The target was an O-methyltransferase with this sequence: MTPGGEHLDPAATWDAVDAYFAPLVGEDDVLAAASARARAAGLPEIQVSPAQGRLLQLLALATGARRVLEVGTLGGYSTIWLARALPPDGVLVTCEIDAAHAAVARESLAEAGLAGVADVVLGPAANTLRRLVDEGVEPFDLVFVDADKPSNPVYLDLAVRLSRPGTLVVVDNTVRGGAVADAESTDPNVLGVRDMVDRIVADPRLDATAVQTVGSKGYDGFVLARVR

The starting binder was a nanobody (VHH) of 116 residues: QLQLVESGGGLVQAGGSLRLSCTASGSASRMGWFRQGPGKEREFVAVIIIEDGSTYYVDSVKGRFTISRDNAKNTLYLQMNSLKSEDTAVYYCAALGTGTQYTRYWGKGTRVTVSS

Here is the predicted structure of the unmutated complex.
Amino acid sequence: MTPGGEHLDPAATWDAVDAYFAPLVGEDDVLAAASARARAAGLPEIQVSPAQGRLLQLLALATGARRVLEVGTLGGYSTIWLARALPPDGVLVTCEIDAAHAAVARESLAEAGLAGVADVVLGPAANTLRRLVDEGVEPFDLVFVDADKPSNPVYLDLAVRLSRPGTLVVVDNTVRGGAVADAESTDPNVLGVRDMVDRIVADPRLDATAVQTVGSKGYDGFVLARVR
Amino acid sequence: QLQLVESGGGLVQAGGSLRLSCTASGSASRMGWFRQGPGKEREFVAVIIIEDGSTYYVDSVKGRFTISRDNAKNTLYLQMNSLKSEDTAVYYCAALGTGTQYTRYWGKGTRVTVSS
Repeated sequence: MTPGGEHLDPAATWDAVDAYFAPLVGEDDVLAAASARARAAGLPEIQVSPAQGRLLQLLALATGARRVLEVGTLGGYSTIWLARALPPDGVLVTCEIDAAHAAVARESLAEAGLAGVADVVLGPAANTLRRLVDEGVEPFDLVFVDADKPSNPVYLDLAVRLSRPGTLVVVDNTVRGGAVADAESTDPNVLGVRDMVDRIVADPRLDATAVQTVGSKGYDGFVLARVR
Repeated sequence: QLQLVESGGGLVQAGGSLRLSCTASGSASRMGWFRQGPGKEREFVAVIIIEDGSTYYVDSVKGRFTISRDNAKNTLYLQMNSLKSEDTAVYYCAALGTGTQYTRYWGKGTRVTVSS
């Protein structure tokens, strides 16, 4: 922050830069309609930004992903970006605990032509993921974790068990506006992220980094890990 | 391995109706229909969620096509009404299996030709 004088408000600058890049990101009417449907149904507006959704899509394309796991569907916005990267025989499994959110997501996926690609599974994500492990499903090529942060350590463990060498794991909202660096925090979200990070640091199966982000959604970031 | 056998394709006049069937050899978490028109990629048509029976359709077929399932016969249906020339395609039954078969399986397809 720059005190005194005439300064750009950081948030206004971040908005302006996101707006500048919007044509490059290429959010279309289907994606915009998904956001509108979620808003009309009263869902929280906490989905990834268009640029963040495009990043997820590009990661899926770059890795040649055929099987994608998402923890936290909400209204299906990121789900659409991810599912669009998949080949015709690909599958995306996305976990949602809230029945109303799942119904909104399923409708938006149908409008996008993706209802046959994306499987919205209703229920607590940890239970769904444990079931998939127990059933011996084929591993996922890309995992996106974007649900309740206190459970991140559990989601990470299950994600690795559902992975193969080369799988990418993206964990959203891990910077927490900078709060993740506060060793004295009692915020369960921060504690969950910090616990997960400690586990990653100690895990020889994972290569990882963290990326801080700013934009229309504020200051945050994500962890990107690759399974050896 | 989950096997899917389609039937019911054929030649039909525009405005007409046709019913496709697909019998599955095992359990699925969802079943659906895709189609591939001449020179086009395979596209989603309709799906039924086995757990709760909910159905979803691509916009171009809403109100004209109905997906349904007979659980006792493990058979999926697609009732196609008010057919248009753009509905001409090979129609594929698809299923997402369960357990170690939690992947997508395809039938061999059945051809639907809509003439003017």

Residues are numbered sequentially along each chain, not by an antibody scheme. Every structure and outcome here was computed, and none was confirmed by experiment.

The site centred on the target's loop from G113 to V117 and the following strand, which carried the acidic D119. Binder F34, F44 and V47 covered the loop, while R30, L96 and Y102 gathered around target D119. To one side, binder D52, Y56 and K62 met the target helix bearing R106 and E107. To the other, binder R104 reached the target loop around D89. Each variant was made from, and compared with, the best design so far, called the template.

The first swap, V47S, was predicted to impair binding severely. Binder V47 had rested against target A115, and with serine the nanobody could not be placed with confidence. A small polar side chain probably made a poor partner for the alanine's methyl group.

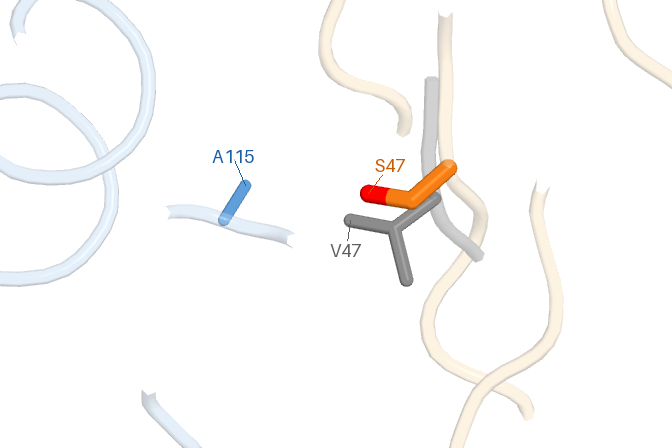
V47S is shown beside target A115, with the old side chain gray, the new one orange and the target's residues blue. Here and below, any dashes link polar atoms that lie close in one sampled model; the text goes by what most predictions agree on, which may be fewer bonds.

T100Y impaired predicted binding. Binder T100 had only grazed target E135 and G136, and the variant had no reliable docked position. The ring may have been too bulky for this edge of the site, though such light contacts left the cause unclear.

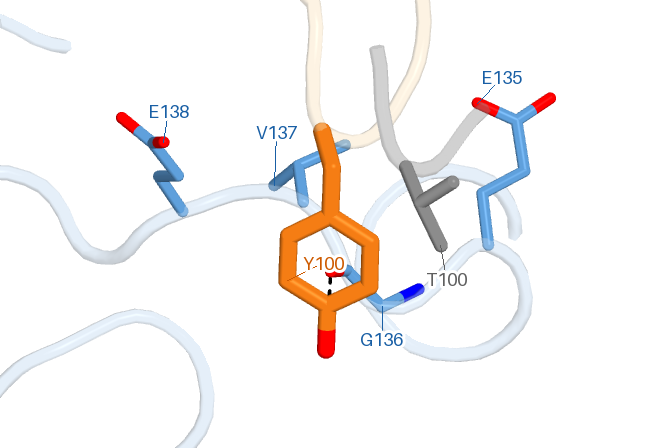
T100Y is shown with target E135, G136, V137 and E138.

With R104Y, binding was also expected to suffer. The binder's arginine had hydrogen-bonded to the backbone of target P88, G90 and G116 and lain against D89 and V117. Tyrosine cannot reproduce that spread of hydrogen-bond donors, which may explain why no convincing complex emerged on this template.

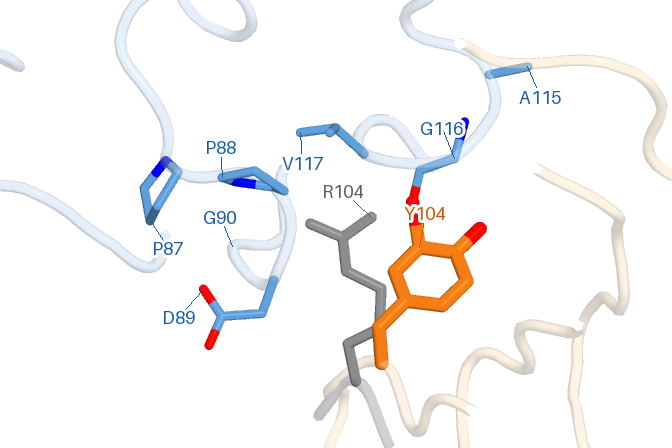
R104Y is shown near target P87 to G90 and A115 to V117.

Together, D52G and G99A greatly impaired modelled binding and left the binder's placement uncertain. Binder D52 had formed a salt bridge with target R106, whereas G99 had only brushed target E135 and V137. The lost charge pair was a plausible cause, but alanine also restricts a backbone more than glycine does, and neither swap was tried alone.

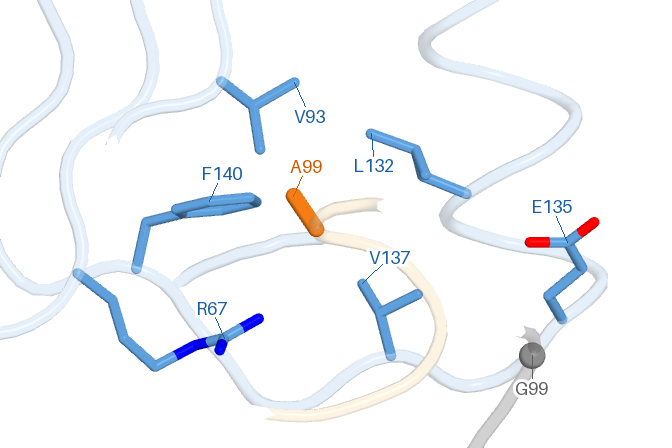
G99A is shown near target L132, E135 and V137, with the variant laid onto the template's pose.

The pair Y56D and T103E was predicted to impair binding sharply. Binder Y56 had lain across R106, E107 and A110 of the target helix, while T103 had scarcely reached target R67. The variant found no dependable fit. Replacing a broad ring with a negative charge beside target E107 seemed unfavorable, although the share due to T103E was unknown.

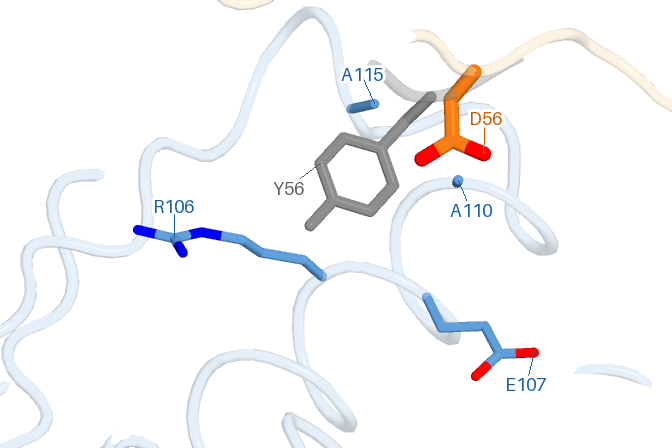
Y56D is shown with target R106, E107, A110 and A115.

L96Y brought a large impairment in computed binding. The binder's leucine had sat against target V91 and D119, and the tyrosine variant could not be docked reliably. The space over these strand residues probably could not take a large, rigid ring. The starting design was still the template.

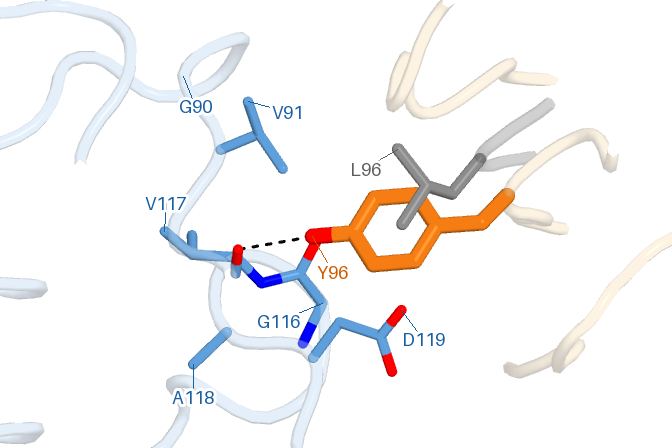
L96Y is shown with target G90, V91 and G116 to D119.

S29R was predicted to improve binding greatly. Binder S29 had made only glancing contact with target D119, but the longer, positively charged arginine formed a salt bridge with it. That attraction apparently outweighed the cost of approaching another positive residue, target R131. This variant became the template.

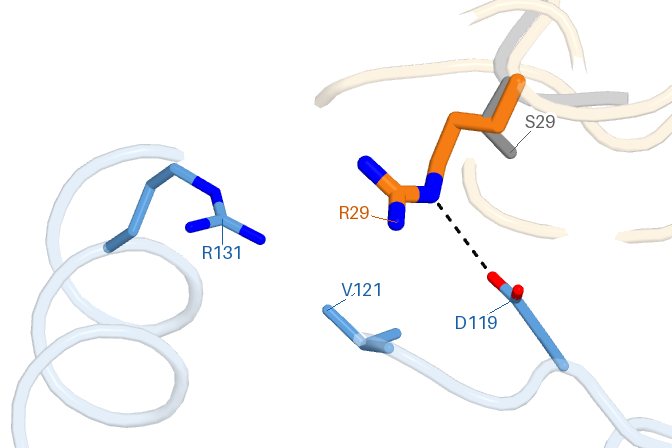
S29R is shown with target D119, V121 and R131.

R104F left predicted binding about the same. Phenylalanine kept the packing against target G116 and V117 but gave up arginine's hydrogen bonds to the backbone of P88 and G116. Elsewhere, binder R29 moved its salt bridge from target D119 to E135. Binder I49 and T100 picked up target R106 and G136 respectively, and binder Y102 let go of target V137. The gains and losses seemed to cancel, and the template kept R104.

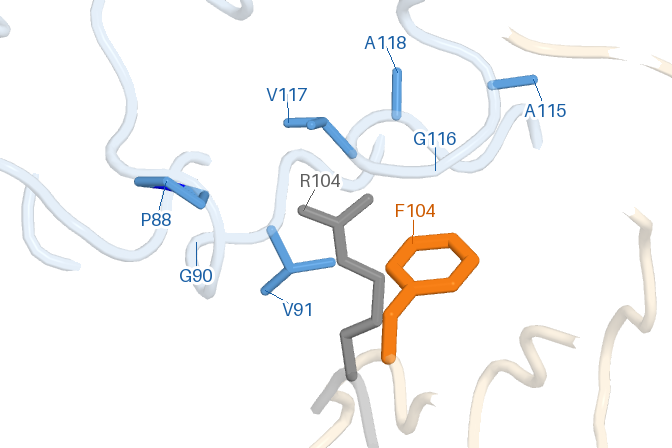
R104F is shown with target P88, G90, V91 and A115 to A118.

Combining R29G with L96P impaired modelled binding heavily. Glycine removed the side chain that had paired with target D119, and proline replaced the leucine that had touched target V91 and D119. No trustworthy arrangement remained. Both swaps could also have disturbed the binder's backbone, since glycine loosens a chain and proline constrains it.

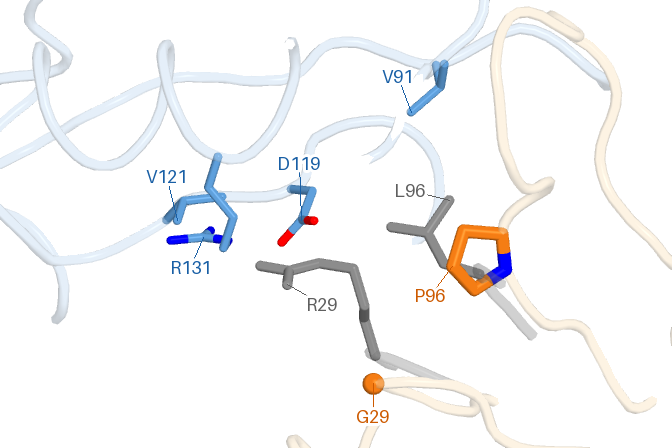
R29G and L96P are shown with target V91, D119, V121 and R131, with the variant laid onto the template's pose.

Predicted binding improved with R30I. Binder R30 had made a salt bridge to target D119 and a hydrogen bond to the backbone of V120, but it had also sat near the positive target R106. Isoleucine kept only the packing against D119. Binder R29, V47 and Y56 gained packing on target D119, A115 and A110 respectively, while binder K62 lost a salt bridge to target E111 and binder R104 withdrew from target G116. With R29 already pairing with the aspartate, a second arginine may have cost more in repulsion than it returned. I30 joined R29 in the template.

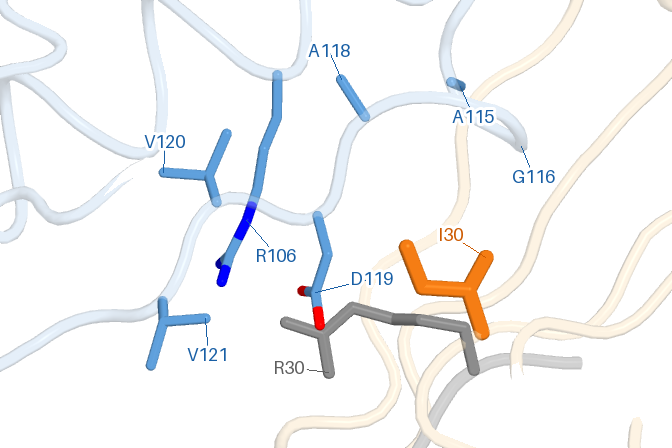
R30I is shown with target R106 and A118 to V121.

R29Y was expected to impair binding severely. Binder R29 had both leaned on target D119 and formed a salt bridge with it, and with tyrosine the complex became uncertain. Since serine and tyrosine each fared much worse than arginine, the position appeared to need positive charge as well as reach.

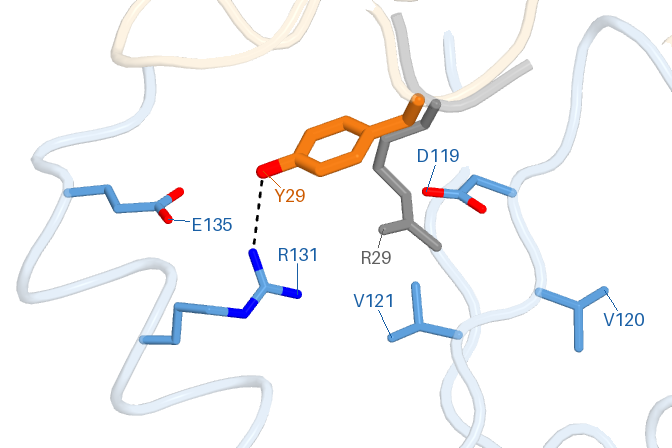
R29Y is shown with target D119, V120, V121, R131 and E135.

I30S with R104D strongly impaired computed binding, leaving no well-defined placement. Binder I30 had packed against target D119, while binder R104 had hydrogen-bonded to the backbone of target P87 and P88 and touched P88, D89 and V117. Serine offered less packing surface, and aspartate would have brought a negative charge toward target D89 and nearby carbonyl oxygens. Either could have contributed.

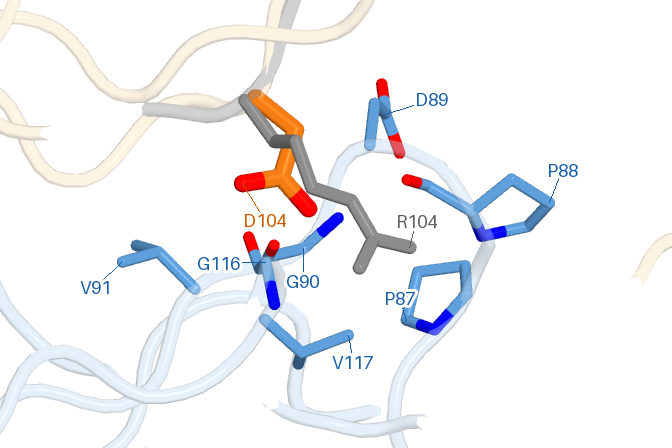
R104D is shown with target P87 to V91, G116 and V117, with the variant laid onto the template's pose.

Pairing I30S with R104Y was also predicted to impair binding greatly. Here the binder stayed docked, but S30 made no consistent contact. Binder Y104 lay against target V91, G116 and V117 and hydrogen-bonded to the backbone of A115 and A118. Binder L96 lost target V91, and binder T103 and W106 lost hydrogen bonds to the backbone of target D89 and P88. Binder K62 regained its salt bridge to target E111, while binder R29 came close to the like charge of target R106. Serine at position 30 was common to this variant and the previous one, which made it a suspect without isolating it.

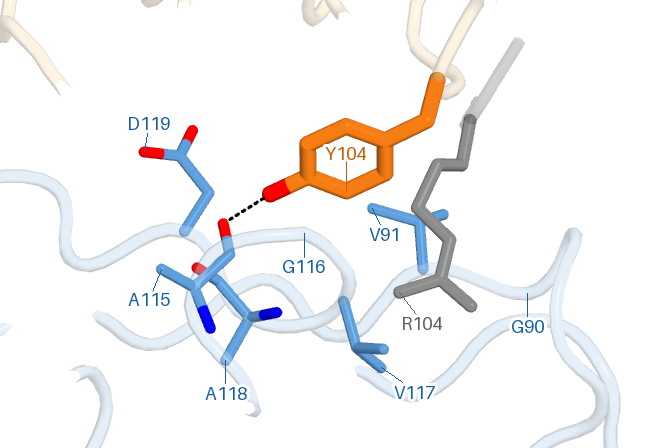
R104Y is shown with target G90, V91 and A115 to D119.

Q101K and R104F together improved modelled binding. Binder Q101 had made no lasting contact, whereas K101 hydrogen-bonded to target R67 through its own backbone, so the lysine's charge had no evident partner. Binder F104 exchanged arginine's hold on target P87 to D89 for the largely nonpolar surface of V91, G116 and V117. Binder R29 gained packing on target V121 but neared R106, and binder T100 settled against target G136. In return, binder L96 and Y102 lost packing on target V91 and D119 respectively, and binder T103 lost its hydrogen bond to target D89. R104F alone had been neutral on an earlier template, so the gain could have come from K101, from the pair, or from F104 in the presence of I30. Both swaps were carried forward.

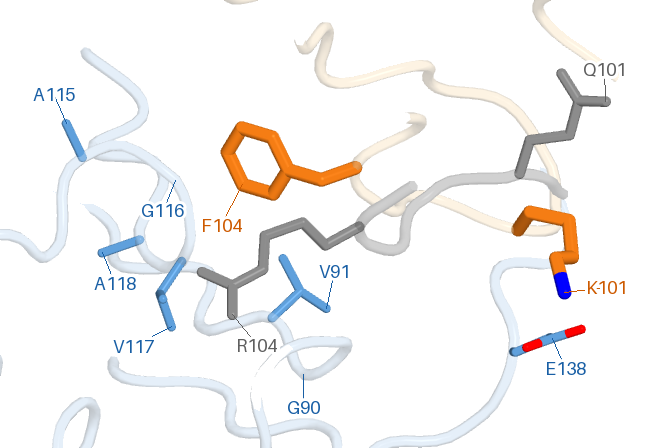
R104F and Q101K are shown with target G90, V91, A115 to A118 and E138.

L96M was predicted to impair binding. Methionine kept leucine's contact with target D119 and also reached target V91, but binder F104 lost its own contact with that valine. The two side chains may have competed for one surface, so an added contact was not necessarily a gain. The template kept L96.

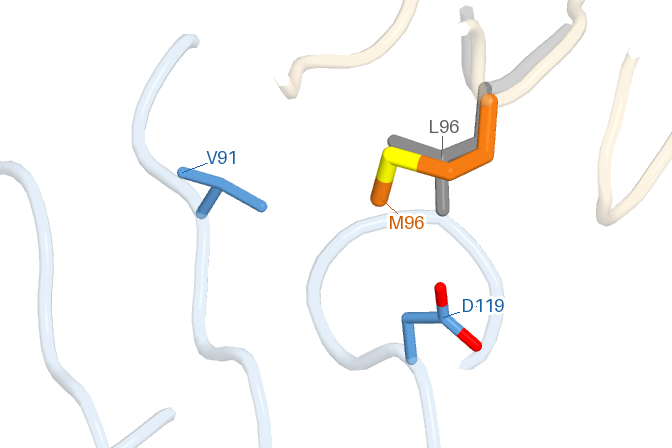
L96M is shown with target V91 and D119.

With Y102L, computed binding was greatly impaired. Binder Y102 had spread across target V93, L132 and V137 and hydrogen-bonded to D119. Leucine retained only the contact with target V137 and the bond from its backbone to target R67, and binder T100 came away from target G136 and E138. A hydrophobic side chain was apparently not enough without tyrosine's broad ring and hydroxyl group, and the swap was dropped.

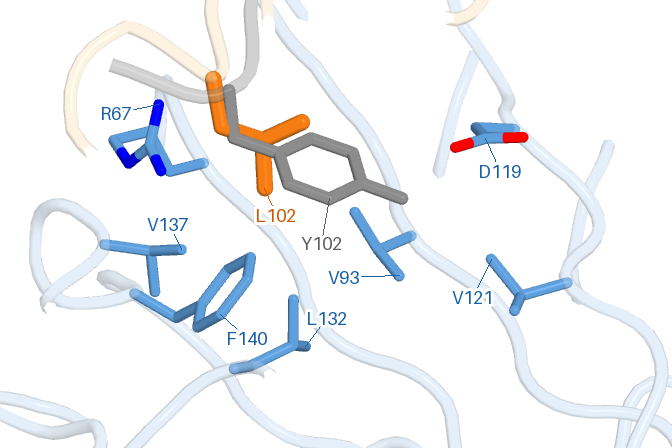
Y102L is shown with target R67, V93, D119, V121, L132, V137 and F140.

The best design overall carried S29R, R30I, Q101K and R104F. It had a confidently modelled interface and was predicted to bind far better than the start.

Its sequence was: QLQLVESGGGLVQAGGSLRLSCTASGSARIMGWFRQGPGKEREFVAVIIIEDGSTYYVDSVKGRFTISRDNAKNTLYLQMNSLKSEDTAVYYCAALGTGTKYTFYWGKGTRVTVSS

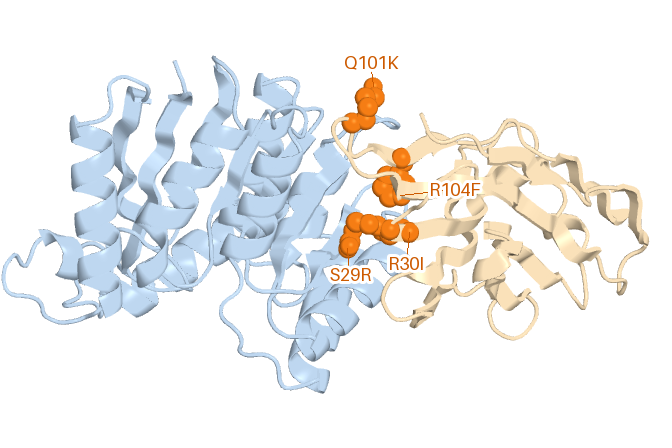
The whole final complex is shown with the target pale blue, the binder pale orange and the side chains that differ from the start as orange spheres.

The predictions favored a binder built around target D119. That meant arginine at binder position 29 for the salt bridge, a nonpolar isoleucine at 30 in place of a second arginine, and leucine at 96. It also meant tyrosine at 102, which linked the aspartate to the hydrophobic patch of target V93, L132 and V137. Binder V47 suited target A115. Binder D52 and Y56 appeared worth keeping against the target helix, although each was changed only alongside another swap. At binder position 104, either arginine bonding to the target backbone or phenylalanine covering target G116 and V117 was acceptable, and the best design paired phenylalanine with K101.

The predictions disfavored serine or tyrosine at binder position 29, serine at 47, tyrosine or methionine at 96, tyrosine at 100 or 104, and leucine at 102. On the weaker evidence of paired swaps, they also argued against glycine at 29 or 52, serine at 30, proline at 96, and acidic side chains at 56 or 104, which faced the target's own E107 and D89.